# A minibinder against a Polyangiaceae histidine phosphatase family protein

The target was a histidine phosphatase family protein from a Polyangiaceae bacterium.

Target sequence: MKRLVVMRHAKSDWDAGASSDHERPLNERGRREAPSVGRELAERGYAPDIVLTSDSKRTTETLELAQPFWPNAKVVAMRALYHAGIVEVRDALPSVPTDAETLLVLGHNPGWEGMVSQLSGKHVEMKTSYAAVLESDADSFDAALAPGAKLKLVAMIKPHA

Starting binder: MKKAKEEVEEKQKAFEDFLKKHNIKINVFNISNLTKEEQKEFFRLFRELLDAQSREKKEKKKR

A model of the two together, with the target as the first chain:
Amino acid sequence: MKRLVVMRHAKSDWDAGASSDHERPLNERGRREAPSVGRELAERGYAPDIVLTSDSKRTTETLELAQPFWPNAKVVAMRALYHAGIVEVRDALPSVPTDAETLLVLGHNPGWEGMVSQLSGKHVEMKTSYAAVLESDADSFDAALAPGAKLKLVAMIKPHA
Amino acid sequence: MKKAKEEVEEKQKAFEDFLKKHNIKINVFNISNLTKEEQKEFFRLFRELLDAQSREKKEKKKR
């Protein structure tokens, strides 16, 4: 069994200090919400073994706030996941250990919402801080995420107020 | 025939040398500035290390 957690970054803001979209930081709401999702993933047994993340500021800050709840996770950050989709996630799978059970990918809409909808066969809405939990009976992530593969959407973890 | 522990030590050194060569921090492995070929080498070294660690863990449980 393989588990994919698809997490969208927390709420961000254009403030006077951001030099580009890539450098937009989280806003105050995003900073409150990210730890609640990180904690709930861990509490429900969905803490990742490995995280693949976009290298943008808003994904990095989301990770910094969620990561304390996942003390054993390995983290790889890469530009290739900035505004990416399922193709880029598949290309990054060589970085995932063969016996990893739970992979978390942290990134951006519209690609992340599209990825969950495609993989689950369900129409979903991925707001900021949402984490979709998908499961497959496959023995590898290469098989679980192969073209045409479907995964079961078992939870949508949302920030609580 | 190498022991599982010696394999982990060998793979860990190779991976750490790669991280040092490319100034990659150990908390979050940011590979954004690597070329595609360097990213392939990162993936190979990282997976080899983690797989060796898994084999060592399984060997300890067999005892």

All structures and effects on binding described here were computed, not measured.

## The binder's loop and second helix

The first candidate put I31F into the loop of the starting design, which served as the template (the best design so far), and was predicted to bind far worse. Binder Ile31 had rested against target Val76 and Met78 while pairing its backbone with Ala77. With phenylalanine the binder could not be placed reliably, perhaps because the ring was too bulky there.

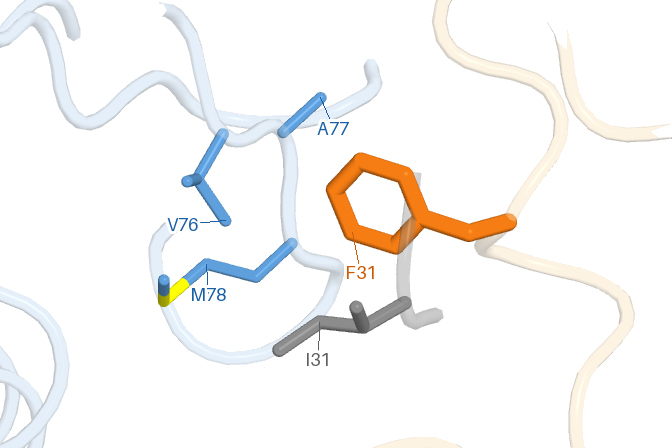
I31F beside target Val76, Ala77 and Met78, with the old side chain in gray, the new one in orange and target residues in blue. The close-ups each come from a single predicted structure, whose polar contacts are dashed; the text follows the consensus of the predictions, so the two can differ.

The next candidate combined N27S and N30D in the loop with F46W in helix 2, and predicted binding was reduced. In the template, Asn27 grazed target Gln67, Asn30 lay against target Ala77, and Phe46 met target Ile50 and Lys74. No dependable complex emerged, and the loss could not be assigned to one mutation.

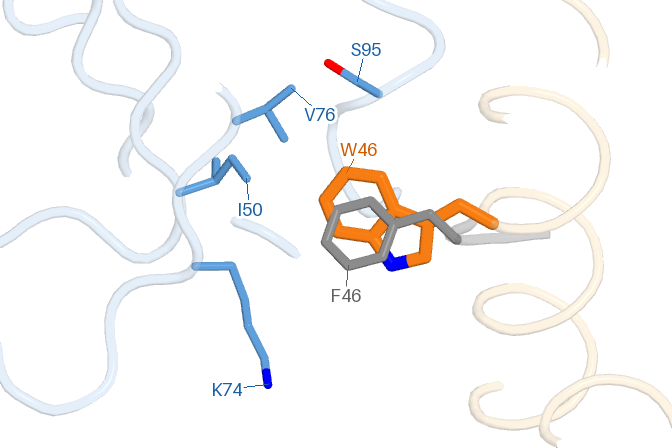
F46W with target Ile50, Lys74, Val76 and Ser95.

D51E, in helix 2, left predicted binding essentially unchanged and was not kept. Glutamate hydrogen-bonded to target Thr98 just as aspartate had, so the site seemed to tolerate the extra length without profiting from it.

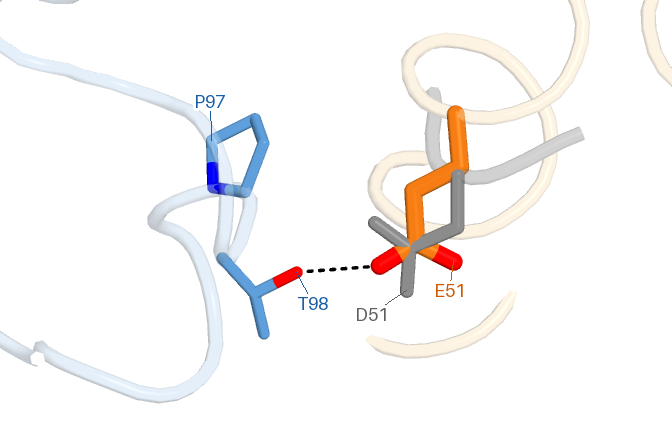
D51E near target Pro97 and Thr98.

With I31V and S32E in the loop and R47K in helix 2, the modelled interface deteriorated sharply, leaving the binding mode uncertain. Besides trimming binder Ile31, this replaced Ser32, which had hydrogen-bonded to target Asp55 and the backbone of Arg79. It also replaced Arg47, which had bonded to the target backbone at Leu93, Pro94 and Val96. Lysine cannot easily reproduce arginine's spread of donors, and glutamate may have repelled Asp55, though neither effect was isolated.

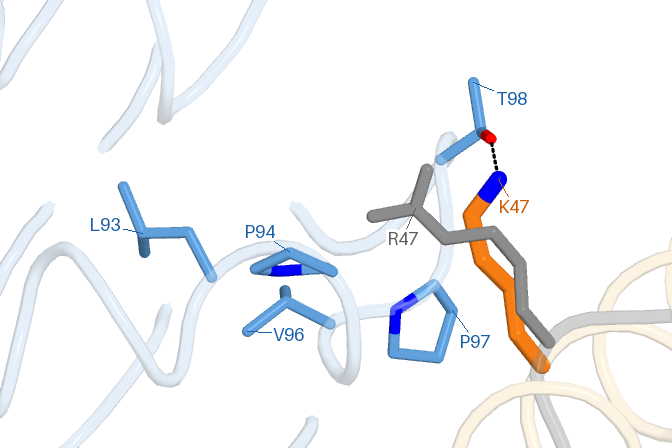
R47K with target Leu93, Pro94, Val96, Pro97 and Thr98.

Loop mutations S32D and N33R, together with F43L in helix 2, were expected to reduce affinity greatly. Binder Asn33 had made no lasting contact, whereas Phe43 had leaned on target Pro94 and Ser95. The candidate did not dock convincingly. An acid in place of binder Ser32, next to target Asp55, was again a plausible contributor.

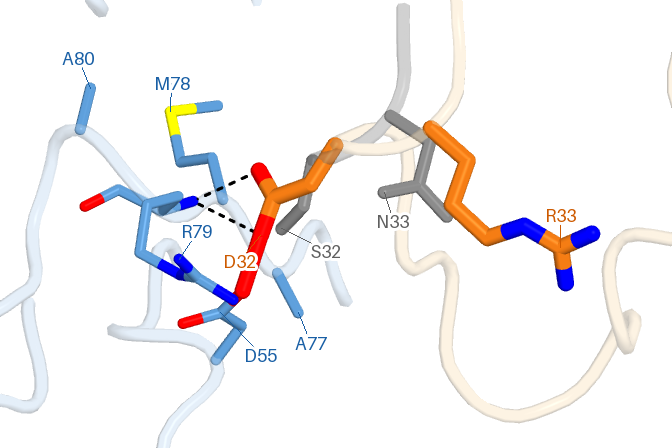
S32D and N33R near target Asp55, Ala77, Met78 and Arg79.

A candidate carrying F42M, F43H and R47W, all in helix 2, was predicted to bind much worse. The binder's phenylalanines had covered target Val76, Pro94 and Ser95, and tryptophan is a poor substitute for arginine as a donor to backbone carbonyls. Without a trustworthy model of the complex, these possible causes could not be separated.

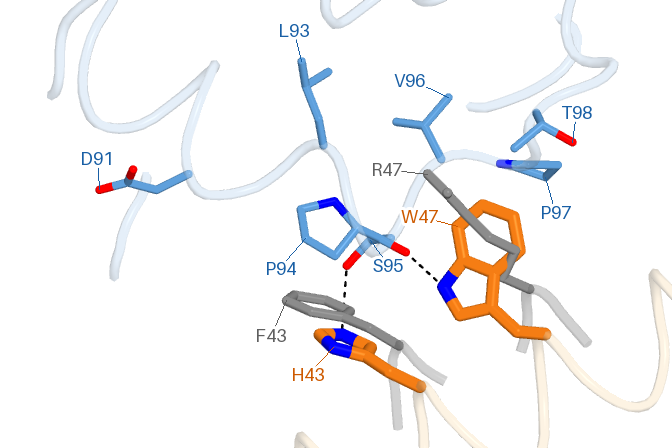
R47W and F43H along the target stretch from Leu93 to Thr98.

S54A, further along helix 2, made little difference to predicted binding, and the starting design remained the template. Serine's hydrogen bond to target Asp99 gave way to a glancing contact, suggesting that the bond had been worth little.

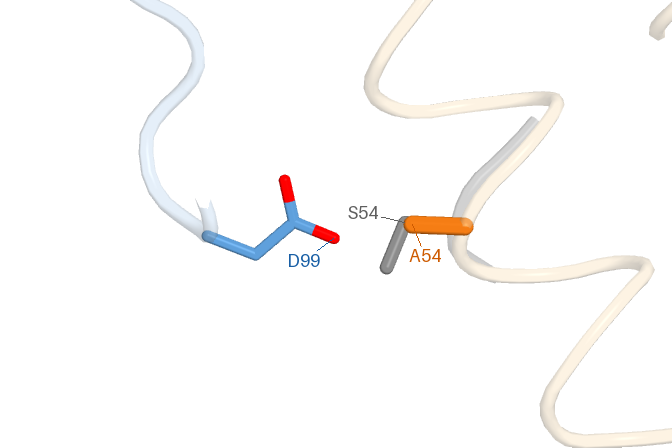
S54A beside target Asp99.

## Backbone pairing along the target strand

F29K, in the loop, was expected to hurt binding badly. Binder Phe29 had made backbone hydrogen bonds with target Val75 and Ala77 and laid its ring on Val76. The lysine candidate had no well-defined placement, possibly because a charge was costly beside that nonpolar strand.

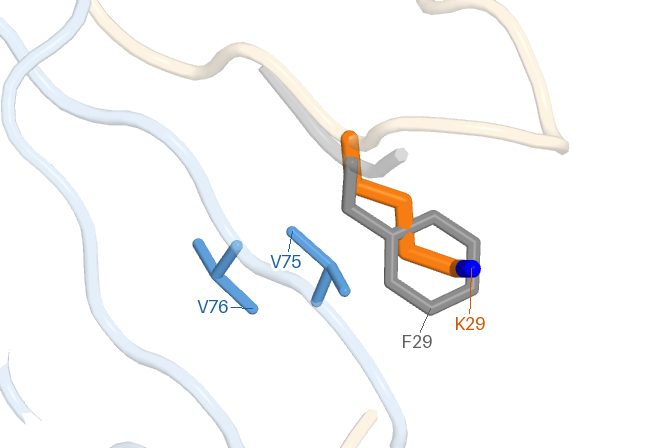
F29K beside target Val75 and Val76.

F29M, at the same position, improved predicted binding and gave the new template. Methionine kept the backbone pairing but lost the packing on target Val76, and binder Ser54 lost its bond to target Asp99, so the contacts did not explain the gain. Methionine is long and flexible like lysine, which suggested that charge, more than loss of the ring, had been the trouble with F29K.

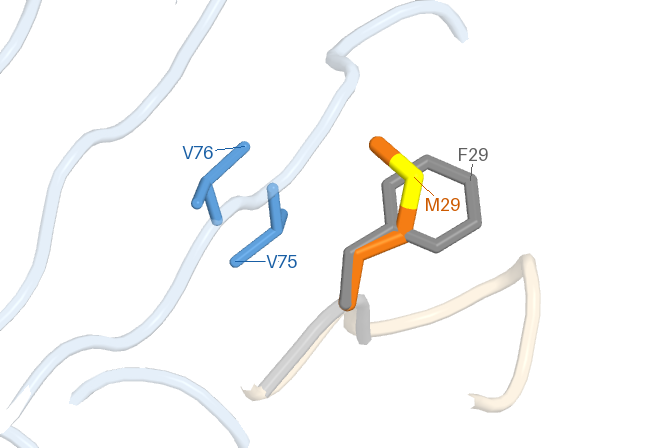
F29M beside target Val75 and Val76.

## The helical face and the neighbouring loop

When E10R in helix 1 was combined with F46L and D51N in helix 2, the modelled interface improved, and all three entered the template. Binder position 10 made no steady contact before or after. Phe46 had been touching target Ile50, Lys74 and Ser95, of which leucine kept only Lys74, while position 51 exchanged a faint contact with target Thr98 for faint ones with Pro97 and Asp99.

Nearby, binder Phe43 gained packing on target Val76 and binder Arg47 on target Pro97, both giving up their packing on Pro94. Arg47 also lost its bond to target Leu93, and binder Ser54 recovered its bond to Asp99. The helix seemed to have settled differently.

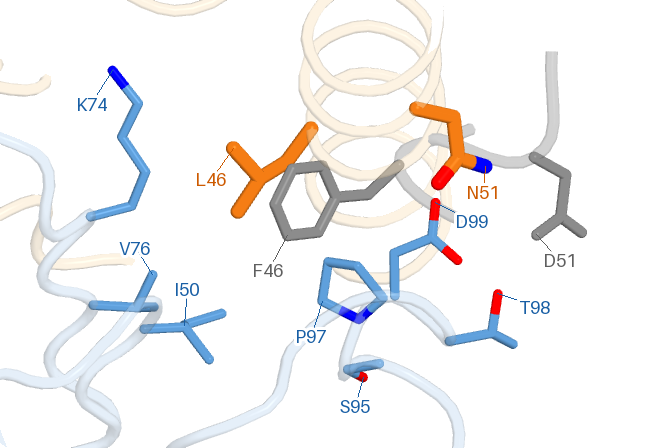
F46L and D51N with target Ile50, Lys74, Ser95, Pro97, Thr98 and Asp99.

The reversion L46F in helix 2 was predicted to bind worse, so leucine stayed. Either side chain reached target Lys74, but with phenylalanine, binder Phe43 moved from target Val76 back to Pro94. Binder Arg47 left target Pro97, and binder Asn27 lost a backbone hydrogen bond to target Gln67. This isolated a benefit from Leu46, which may have let its neighbours seat better.

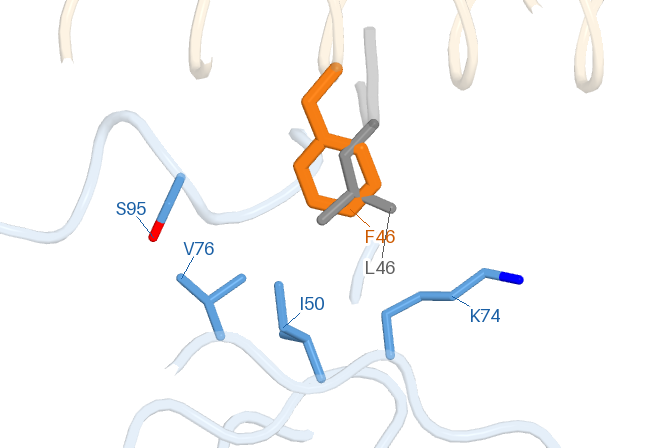
L46F with target Ile50, Lys74, Val76 and Ser95.

I31T in the loop, with F42N and F43I in helix 2, greatly reduced predicted binding. All three template residues had converged on target Val76, with Phe43 also reaching target Leu52 and Ser95. No credible complex was obtained, perhaps because threonine and asparagine made this hydrophobic cluster too polar.

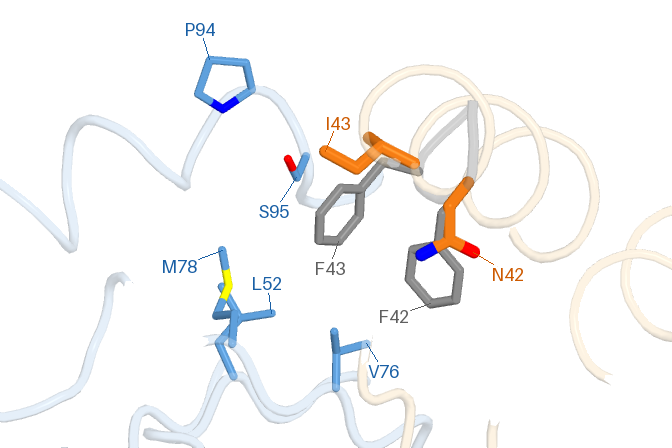
F43I and F42N, laid onto the template's pose, near target Leu52, Val76, Met78 and Ser95.

For the loop mutation N30P, the prediction was far weaker binding. Binder Asn30 had rested on target Ala77, between the residues whose backbones paired with the strand. Proline restricts backbone geometry and may have distorted that segment, although the model was too uncertain to show it.

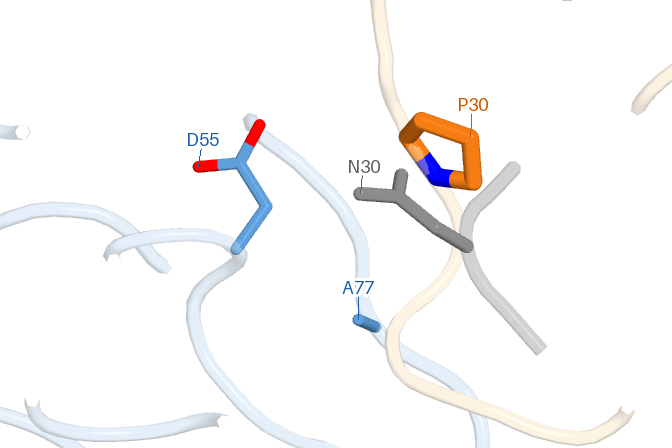
N30P, laid onto the template's pose, near target Asp55 and Ala77.

Another candidate joined N27G in the loop to F42W and F43Q in helix 2, and the modelled interface deteriorated severely. Binder Asn27 had formed a backbone hydrogen bond with target Gln67, and both phenylalanines had pressed on target Val76. A looser loop, a larger ring or added polarity could each have accounted for the lack of a reliable docking.

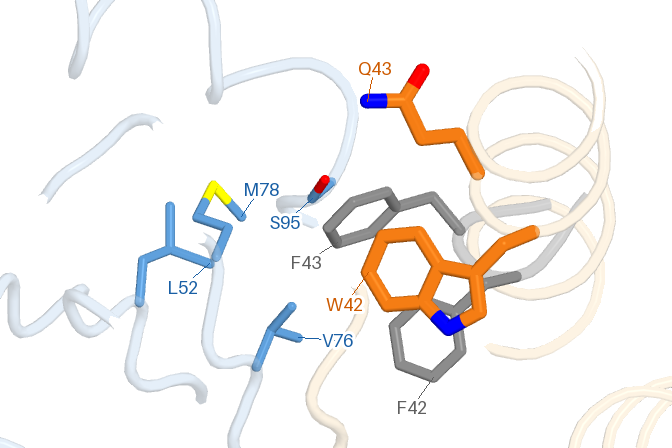
F43Q and F42W near target Leu52, Val76, Met78 and Ser95.

## Helix 2 against target Pro94 to Asp99

F43A, L49Y and K58R, all in helix 2, were together expected to enhance affinity and were carried forward. Binder Ala43 sat against target Pro94 and Ser95, giving up the ring's contacts with Leu52 and Val76. Tyr49, like the leucine before it, had no steady partner on the target. Arg58 formed a salt bridge with target Asp99, which lysine had only brushed.

Binder Val28 also picked up target Leu63, while Arg47 regained its bond to target Leu93 and shifted its packing from Pro97 to Pro94. The salt bridge was an attractive explanation, but it was never tested alone. Position 43 evidently did not need a ring in this setting.

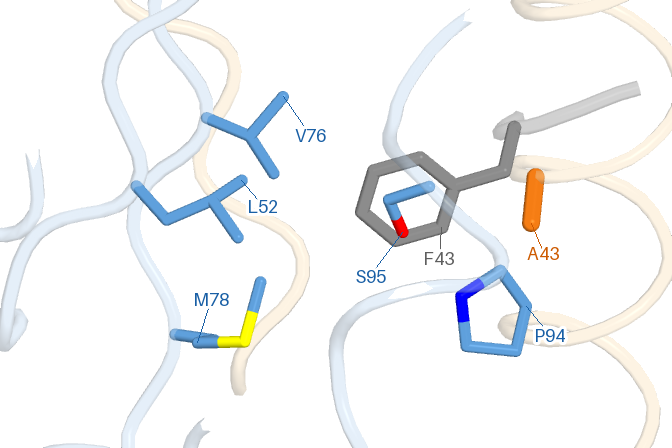
F43A with target Leu52, Val76, Pro94 and Ser95.

With S54G in helix 2, the binder was predicted to bind better, and the mutation was kept. Serine had been lying against target Asp99, which glycine scarcely reached, and binder Asn51 gained packing on target Pro97. Glycine usually costs helix stability, but here it may have allowed a closer approach. Alanine had been neutral on an earlier template, so the benefit may have depended on removing the whole side chain or on the new neighbours.

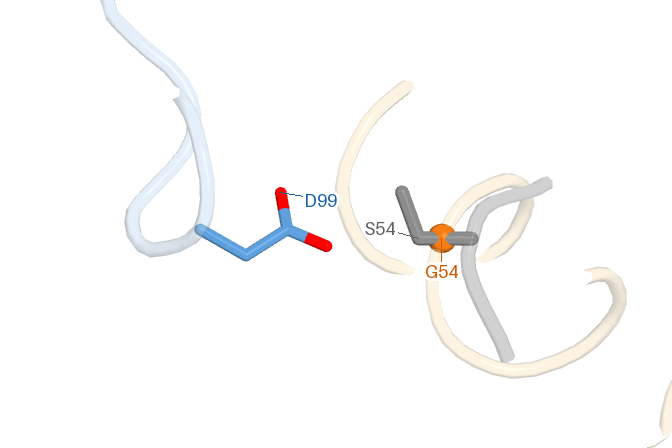
S54G beside target Asp99.

## The interface as a whole

This last candidate was the best overall and was predicted to bind far better than the start, with a confidently modelled interface. It carried E10R, F29M, F43A, F46L, L49Y, D51N, S54G and K58R.

Final binder: MKKAKEEVERKQKAFEDFLKKHNIKINVMNISNLTKEEQKEFARLLREYLNAQGREKREKKKR

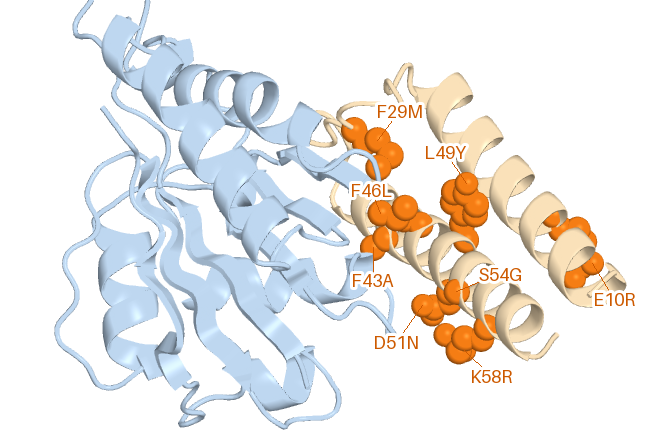
The final complex, with the target in pale blue, the binder in pale orange and side chains that differ from the start as orange spheres.

The predictions favored a binder loop that paired its backbone, at positions 29 and 31, with target Val75 and Ala77. Methionine did best at 29, while Val28, Ile31 and Phe42 supplied hydrophobic packing along the strand, and the small polar Ser32 bonded to target Asp55 and Arg79.

On helix 2, the favored designs kept Arg47 against the target backbone at Leu93, Pro94 and Val96, with leucine preferred to phenylalanine at 46 and glycine to serine at 54. Ala43 on target Pro94 and Ser95, Asn51 bonded to target Thr98, and Arg58 paired with target Asp99 all fitted, though each arrived with other mutations.

The clearest changes to avoid in the binder were lysine at 29, proline at 30 and phenylalanine at 31. The predictions also went against acids at 32 and replacements of Phe42 or Arg47, but those were seen only in combinations.